The starting design was a 71-residue minibinder against RNA polymerase sigma-70 factor from Bacteroidota, possibly just one domain of that protein.

Target: MTKSDRNKNVCHEKVFNELFKSLSKDLYNFLYYKYGENNNPEDVVQVAFEKLWKNCKMVVPDKAKSFIYTVANNEMLNSISRKKTALNYSIQKPKDHSIESPEYLLEEKEYHERLKKAIEELTEEQRVTFLLNRVDGKKHQEIADLLGISKKTVEKRIYTTLKILRKKVETDKI

Starting binder: MSLFEIFKKLFKGTDFSPEEAKLLVKYLLGDPDYTDEQTEKERKKFRKEMRKLRKKRGGDDDDDDDEEEEQ

Predicted structure:
């Protein structure tokens, strides 16, 4: 077996290191947008790449991205399942929705908190799709390919998300 | 510093200024009908303006940032 035969999987240090450099940040951002920081995306990224390395003989480079995102997402779902009670109580509290703030209360922290809450109230799909576009600069087709949805769905989701966010950030003028 | 790191600081409530937050919100809540090209154009504009704000703050113990302020 030659070294060129091993270039058909991710067991070579250079191949794995290039995958880590090219994917680790994108994967972290994806998990962060989808599940938030409270679910330790940094740890999940580490686990996902550890599993990629552990299974490197069975993963071709072309499928490494799909493998990593699948493993990471499953790890997050398991972690969230274990924290479900605590997380649900935090999300289900209506403290931010029931407070009407005059416009002058949009100081530094209040403005930050309103935007934060508006984004947290999006669905996971809305948050991921929107922030991949606006923050990561991913194009609509790139997001569609990543999420396994149509480009039309991506565009509609971004549009709907913007309407929601603008309403939540601006409406509390009353 | 990347745009993601700026966004993350907004969520952590650390090391960001009100001007940075307002700029980020203005960018994020831009036109819903933006094409990929228009979004990239606005993203570049945002990054440039944010870089200027950070240079103003990023060297808190550095006098060079104070001189960009105006003169």
């Amino acid at each position: 077996m030659t070294k060129s035969d091993r270039n058909k999987n991710v067991c070579h240090e250079k191949v794995f290191n290039e995958l880590f450099k090219s994917l680790s940040k994108d994967l972290y951002n994806f998990l962060y947008y989808k599940y938030g920081e409270n679910n330790n995306p940094e740890d999940v990224v580490q686990v996902a790449f550890e599993k990629l390395w552990k299974n490197c003989k069975m993963v071709v480079p072309d499928k490494a991205k799909s493998f990593i995102y699948t493993v990471a997402n499953n790890e997050m779902l398991n972690s969230i399942s274990r924290k479900k009670t605590a997380l649900n109580y935090s999300i289900q509290k209506p403290k931010d929705h029931s407070i009407e703030s005059p416009e002058y209360l949009l100081e530094e922290k209040e403005y930050h908190e309103r935007l934060k809450k508006a984004i947290e109230e999006l669905t996971e799909e809305q948050r991921v799709t929107f922030l991949l576009n606006r923050v990561d600069g991913k194009k609509h087709q790139e997001i569609a390919d990543l999420l396994g949805i149509s480009k039309k769905t991506v565009e509609k989701r971004i549009y709907t998300t913007l309407k929601i966010l603008r309403k939540k950030v601006e409406t509390d003028k009353i | 510093m990347s745009l993601f790191e700026i966004f993350k600081k907004l969520f952590k409530g650390t090391d960001f200024s009100p001007e940075e937050a307002k700029l980020l919100v203005k960018y994020l809540l831009g036109d819903p009908d933006y094409t990929d090209e228009q979004t990239e154009k606005e993203r570049k504009k945002f990054r440039k303006e944010m870089r200027k704000l950070r240079k103003k703050r990023g060297g808190d113990d550095d006098d060079d940032d104070d001189e960009e302020e105006e003169q």

Every structure and outcome here reflects a computational prediction, not a lab measurement.

The binder's first helix laid Phe4 and Phe7 against the target's Tyr32, Tyr33 and Val135, and Leu10 and Phe11 along the target helix spanning His112 to Glu120. Its second helix reached the target's Leu115, Arg134 and Leu165, and its third sat by Val135 through His140.

## Trial 1: F4T

With F4T, predicted affinity for the target worsened. The binder's Phe4 had packed against the target's Tyr28, Asn29, Tyr32, Tyr33 and Val135, whereas Thr4 just hydrogen-bonded to Asp136. A small polar side chain probably could not cover this tyrosine-rich patch.

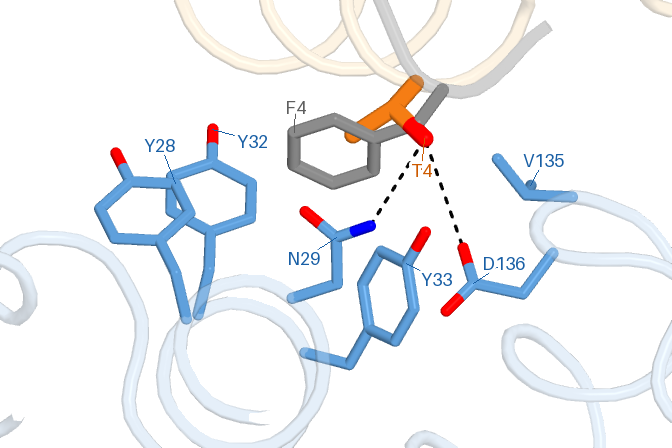
F4T beside the target's Tyr28, Tyr32, Tyr33 and Asp136, with the old side chain gray, the new one orange and target residues blue. Only one of the repeated predictions is pictured each time, with dashes for its possible hydrogen bonds; a bond that most other predictions lack is treated as absent in the text.

## Trial 2: L10I+F11A

Predicted affinity following L10I+F11A turned out about unchanged. Ile10 held on to the target's His112 but lost Leu115. Ala11 only grazed Tyr32 and Lys116, giving up Phe11's packing on Lys116, Ile119 and Glu120. That ring was apparently dispensable here.

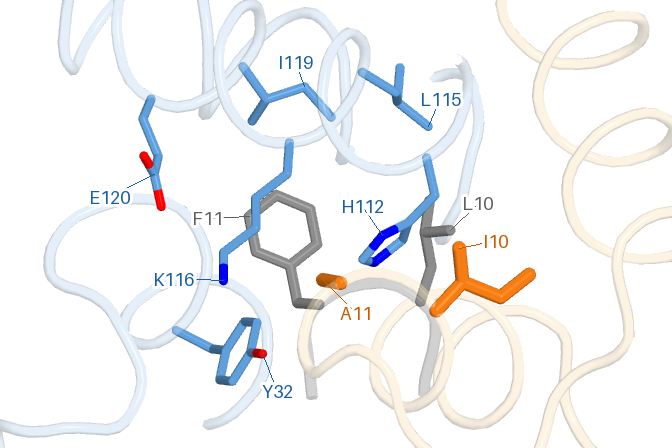
L10I+F11A with the target's His112, Leu115, Lys116 and Ile119.

## Trial 3: F11M+V25I

The F11M+V25I variant was predicted to bind better. Met11 kept Phe11's packing partners and added a backbone hydrogen bond to the target's Lys116. Ile25 stayed on the target's Leu115 and also reached Tyr111. Flexible methionine and a slightly longer branched side chain may have fitted this helix face more closely, though neither was tested alone. Both were carried forward.

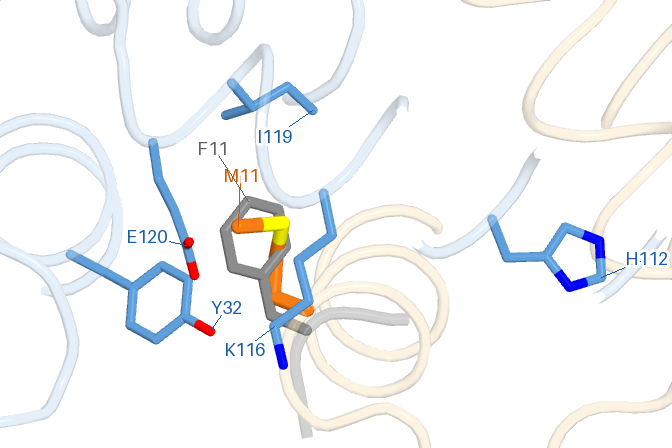
F11M with the target's Lys116, Ile119 and Glu120.

## Trial 4: F7I+K12Y+F16M+D36H

With F7I+K12Y+F16M+D36H, predicted affinity worsened sharply against the best design so far. Phe7 had touched the target's Tyr32, Tyr33, Ile119, Leu131 and Val135, but Ile7 kept only Val135. Tyr12 traded a salt bridge with the target's Glu37 for packing and a backbone hydrogen bond. Met16 hardly reached His112, and His36 lost the target's His140. Removing the central ring was a plausible cause, but was not isolated.

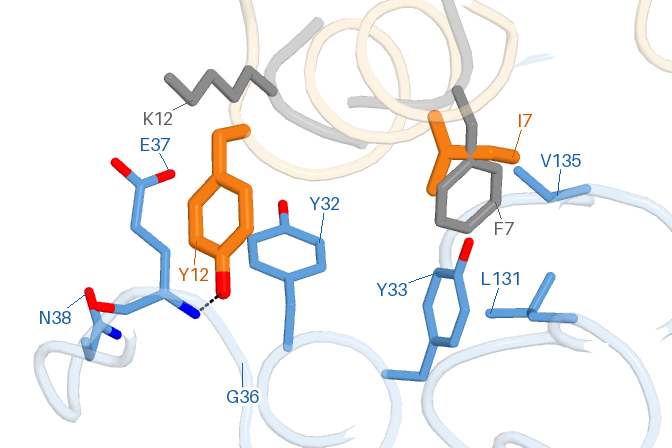
F7I and K12Y with the target's Tyr32, Tyr33, Glu37, Leu131 and Val135.

## Trial 5: F4W+F16M

Computed affinity following F4W+F16M came out much the same. Trp4 covered Phe4's patch except for the target's Tyr32, suggesting that another large aromatic could do the job. Met16 gave up Phe16's contact with the target's His112 at no evident cost.

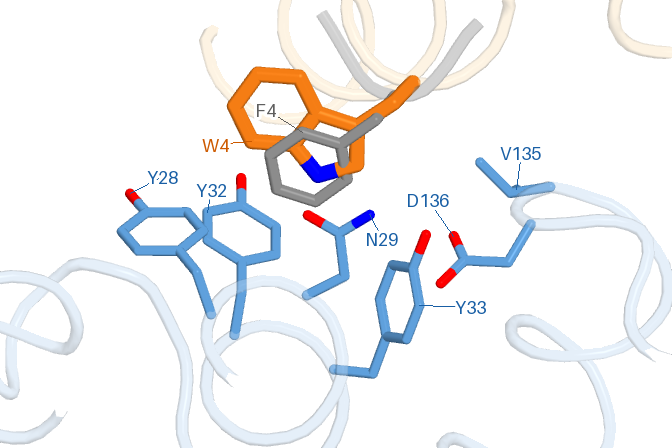
F4W with the target's Tyr28, Asn29, Tyr33 and Val135.

## Trial 6: L29Q+Y34I

The L29Q+Y34I variant was expected to bind worse. Gln29 kept Leu29's contacts with the target's Leu165, Arg166 and Val169 and added hydrogen bonds to the backbone there. Ile34 gained packing on the target's His140, Glu155, Ile158 and Tyr159, while the binder's Leu28 lost its backbone bond to Arg134. The added contacts did not explain the drop. Placing a polar amide among greasy side chains may have been costly.

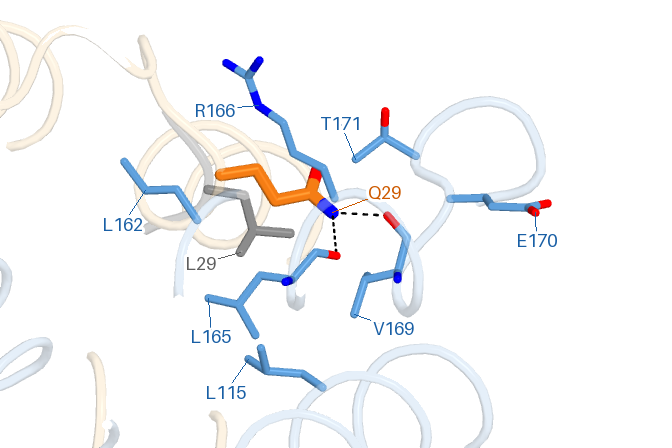
L29Q with the target's Leu165, Arg166 and Val169.

## Trial 7: D64E

With D64E, predicted affinity was maintained. This position lay in the binder's acidic tail, and neither side chain made lasting contact with the target.

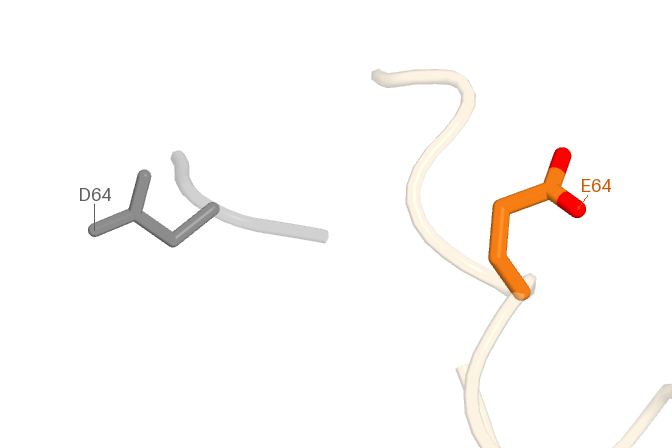
D64E, with the old binder laid onto the new pose and no target residue close enough to draw.

## Trial 8: L10F

Predicted affinity following L10F turned out higher. In the best design so far, Leu10 packed only on the target's Leu115. Phe10 spanned His112, Leu115 and Lys116 and made a backbone hydrogen bond to His112. The broad ring probably covered more of that helix face, including the hydrocarbon part of the lysine. L10F was kept.

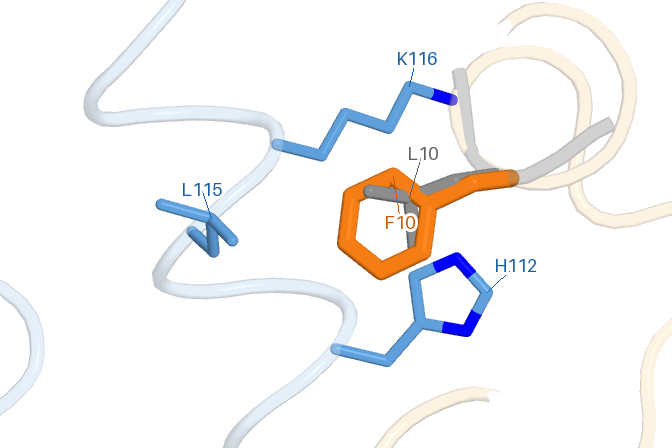
L10F with the target's His112, Leu115 and Lys116.

## Trial 9: F4N+F7A+G30E+D36H

The F4N+F7A+G30E+D36H variant was predicted to bind far worse. Asn4 touched only the target's Asn29, and Ala7 only Val135. Position 30's backbone bond moved from the target's Arg166 to Arg134, and His36 again lost His140. Stripping both rings from the tyrosine patch likely mattered, although the other substitutions could have contributed.

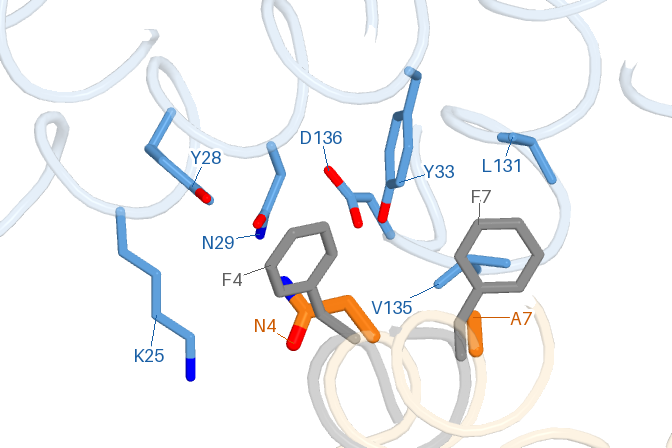
F4N and F7A with the target's Tyr28, Asn29, Tyr33 and Val135.

## Trial 10: D36S

With D36S, modelled affinity worsened. Asp36 had packed on the target's Lys139 and His140 and hydrogen-bonded to the His140 backbone. Ser36 kept only Lys139. A carboxylate suits an exposed backbone NH, and short, neutral serine apparently could not replace it in this pose.

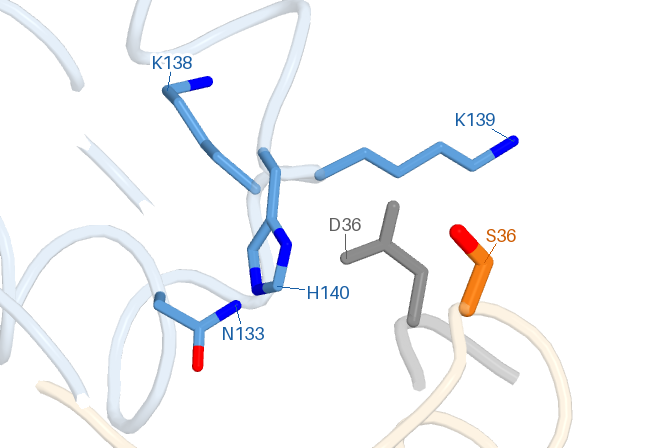
D36S with the target's Lys139 and His140.

## Trial 11: A21S

Predicted affinity following A21S was essentially unchanged. Ser21 kept alanine's packing on the target's His112 and added a hydrogen bond to it, while the binder's Lys22 lost a salt bridge with Glu108. The gain and loss may have cancelled, or both may have been minor.

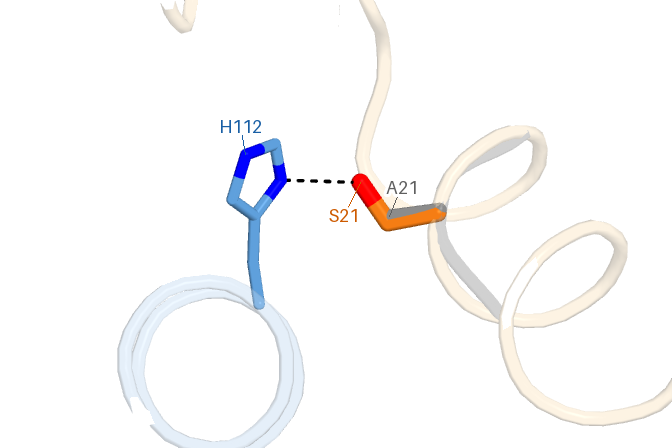
A21S with the target's His112.

## Trial 12: K22M+G30L+D31P+T39L

The K22M+G30L+D31P+T39L variant was computed to bind better. Met22 gave up the salt bridge with the target's Glu108 but packed on both Glu108 and Tyr111. Leu30 took over the backbone bond to the target's Arg134 from position 31, where proline now made only glancing contact. Leu39 packed on Arg134, which Thr39 had merely brushed, and the binder's Asp36 let go of His140.

Extra nonpolar cover and a stiffer loop could explain the gain, but no single substitution could be credited. All four were carried forward.

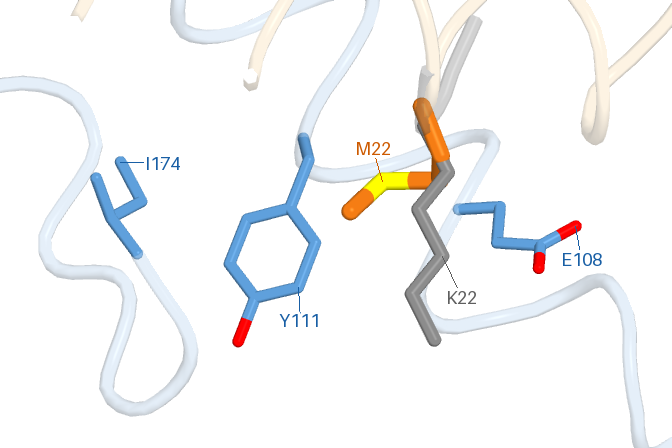
K22M with the target's Glu108 and Tyr111.

## Trial 13: F10Y+M11L+K12G+E68D

With F10Y+M11L+K12G+E68D, predicted affinity fell. Tyr10 stayed on the target's His112 and Leu115 but stopped packing on Lys116. Leu11 lost Ile119 and Glu120 while picking up Tyr32. Gly12 dropped the salt bridge to the target's Glu37, and glycine also tends to loosen helices. Position 68 remained out of contact, so the cost probably lay in the first helix.

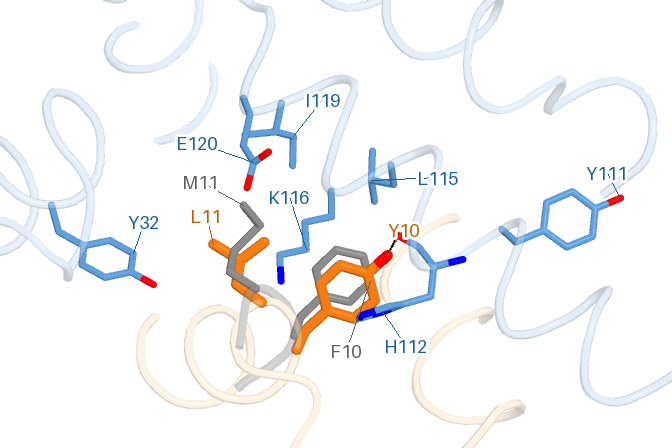
F10Y and M11L with the target's His112, Leu115, Lys116 and Ile119.

## Trial 14: P18Y+R43L

Expected affinity following P18Y+R43L turned out lower. Tyr18 packed on the target's Glu108, as proline had. Leu43 lost Arg43's hydrogen bond to the target's Val135 backbone and its packing on Gly137. The binder's Met22 also left Glu108, and Leu39 left Arg134. Leucine lacks arginine's reach and side-chain donors, making R43L the likelier cause.

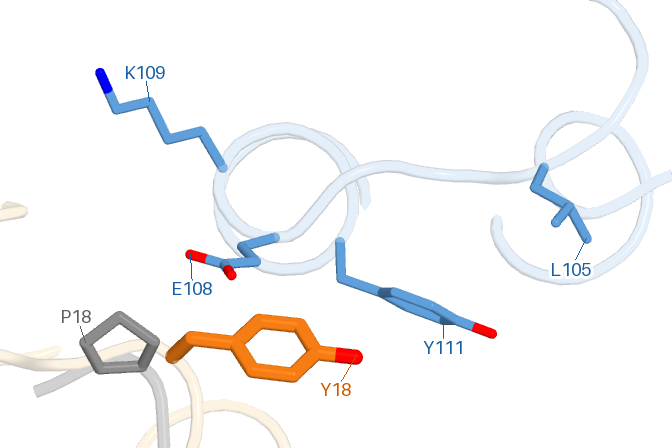
P18Y with the target's Glu108 and Tyr111.

## Trial 15: K12R+P32A+Y34L+D60P

The K12R+P32A+Y34L+D60P variant was predicted to bind about the same. Arg12 preserved the salt bridge with the target's Glu37, although the binder's Lys8 lost its own. Ala32 kept the target's Tyr159 but not Leu162. Positions 34 and 60 had no stable contact before or after.

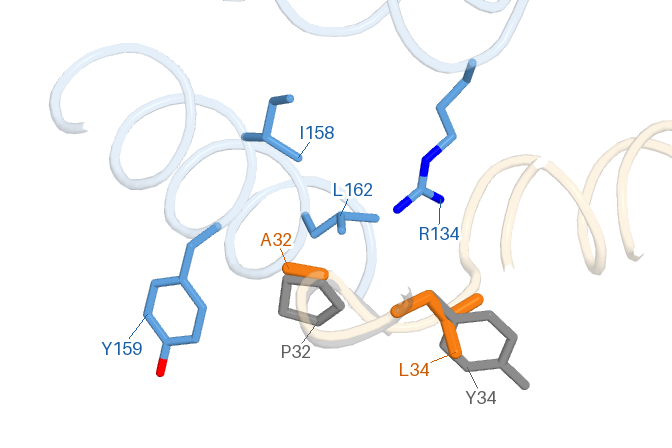
P32A and Y34L with the target's Arg134, Tyr159 and Leu162.

## Trial 16: D36M+E68D

With D36M+E68D, predicted affinity held steady. Met36 packed on the target's Lys139 just as Asp36 did, and position 68 stayed clear of the target. The bond to the target's His140 had already gone in trial 12, which may be why replacing aspartate cost little here, unlike in trial 10.

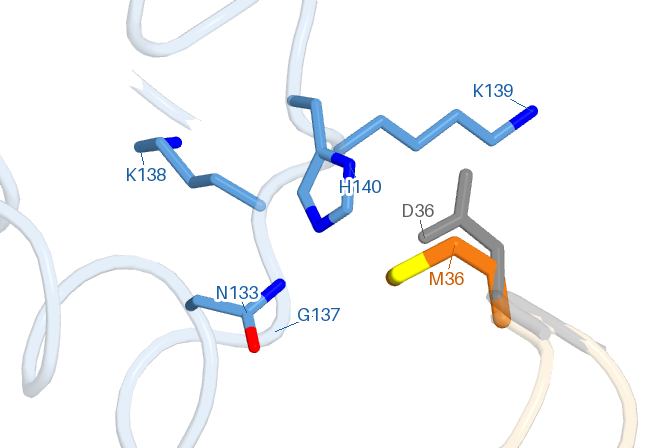
D36M with the target's Lys139 and His140.

## Trial 17: F4R+F10N+G13Q+L29F

Predicted affinity following F4R+F10N+G13Q+L29F turned out far lower. The binder could not be placed reliably, so its new contacts were unknown. Charged or polar side chains had replaced the rings facing the target's tyrosine patch and Leu115, a plausible cause. The effects of Gln13 and the bulkier Phe29 could not be separated out.

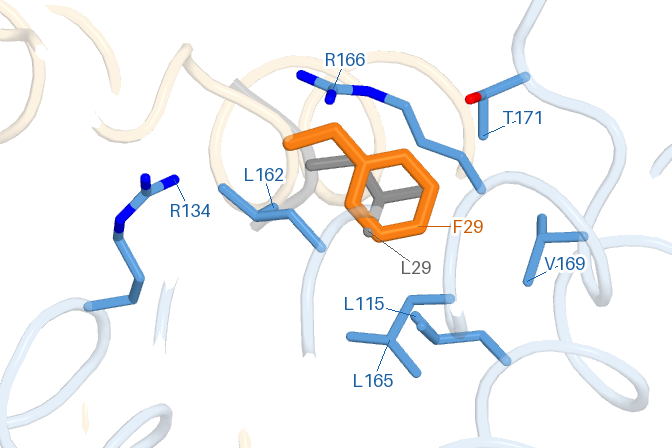
L29F with the target's Leu165, Arg166 and Val169.

## The final design

The best design overall came from trial 12 and carried L10F+F11M+K22M+V25I+G30L+D31P+T39L. It had a confidently modelled interface and was predicted to bind far better than the start.

Final binder: MSLFEIFKKFMKGTDFSPEEAMLLIKYLLLPPDYTDEQLEKERKKFRKEMRKLRKKRGGDDDDDDDEEEEQ

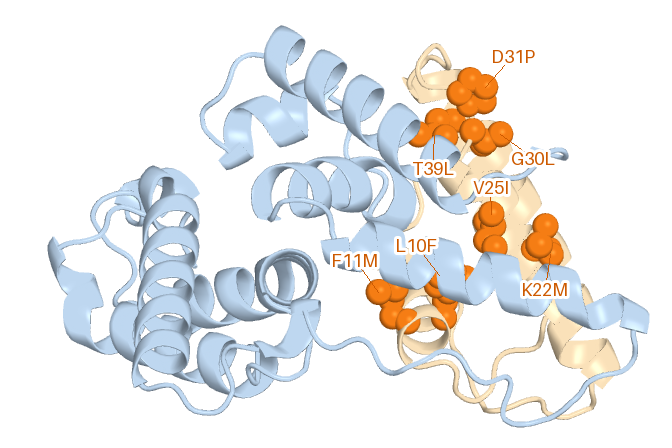
The final complex, with the target pale blue, the binder pale orange and side chains that differ from the start as orange spheres.

## What the predictions favor

The predictions favored large aromatics at binder positions 4 and 7, against the target's Tyr32, Tyr33 and Val135. Phenylalanine or tryptophan served at 4, and every variant lacking Phe7 fared much worse, though always with other substitutions present. Phenylalanine at 10, across the target's His112, Leu115 and Lys116, was the only gain traced to a single substitution.

Around that core, they favored nonpolar side chains, supported only in combination: Met11, Met22 and Ile25 along the target's Tyr111 to Glu120 helix, Leu29 by Leu165, and Leu39 on Arg134, with Leu30 and Pro31 in the loop. The polar contacts that seemed worth keeping were the binder's Arg43 to the target's Val135 backbone and a positive charge at 12 facing Glu37. Asp36 appeared to matter while it could reach the target's His140.

The main things to avoid were small or polar side chains at the aromatic positions and, less certainly, a polar one at 29. Extra hydrogen bonds did not reliably raise predicted affinity, and substitutions in the acidic tail showed no sign of helping.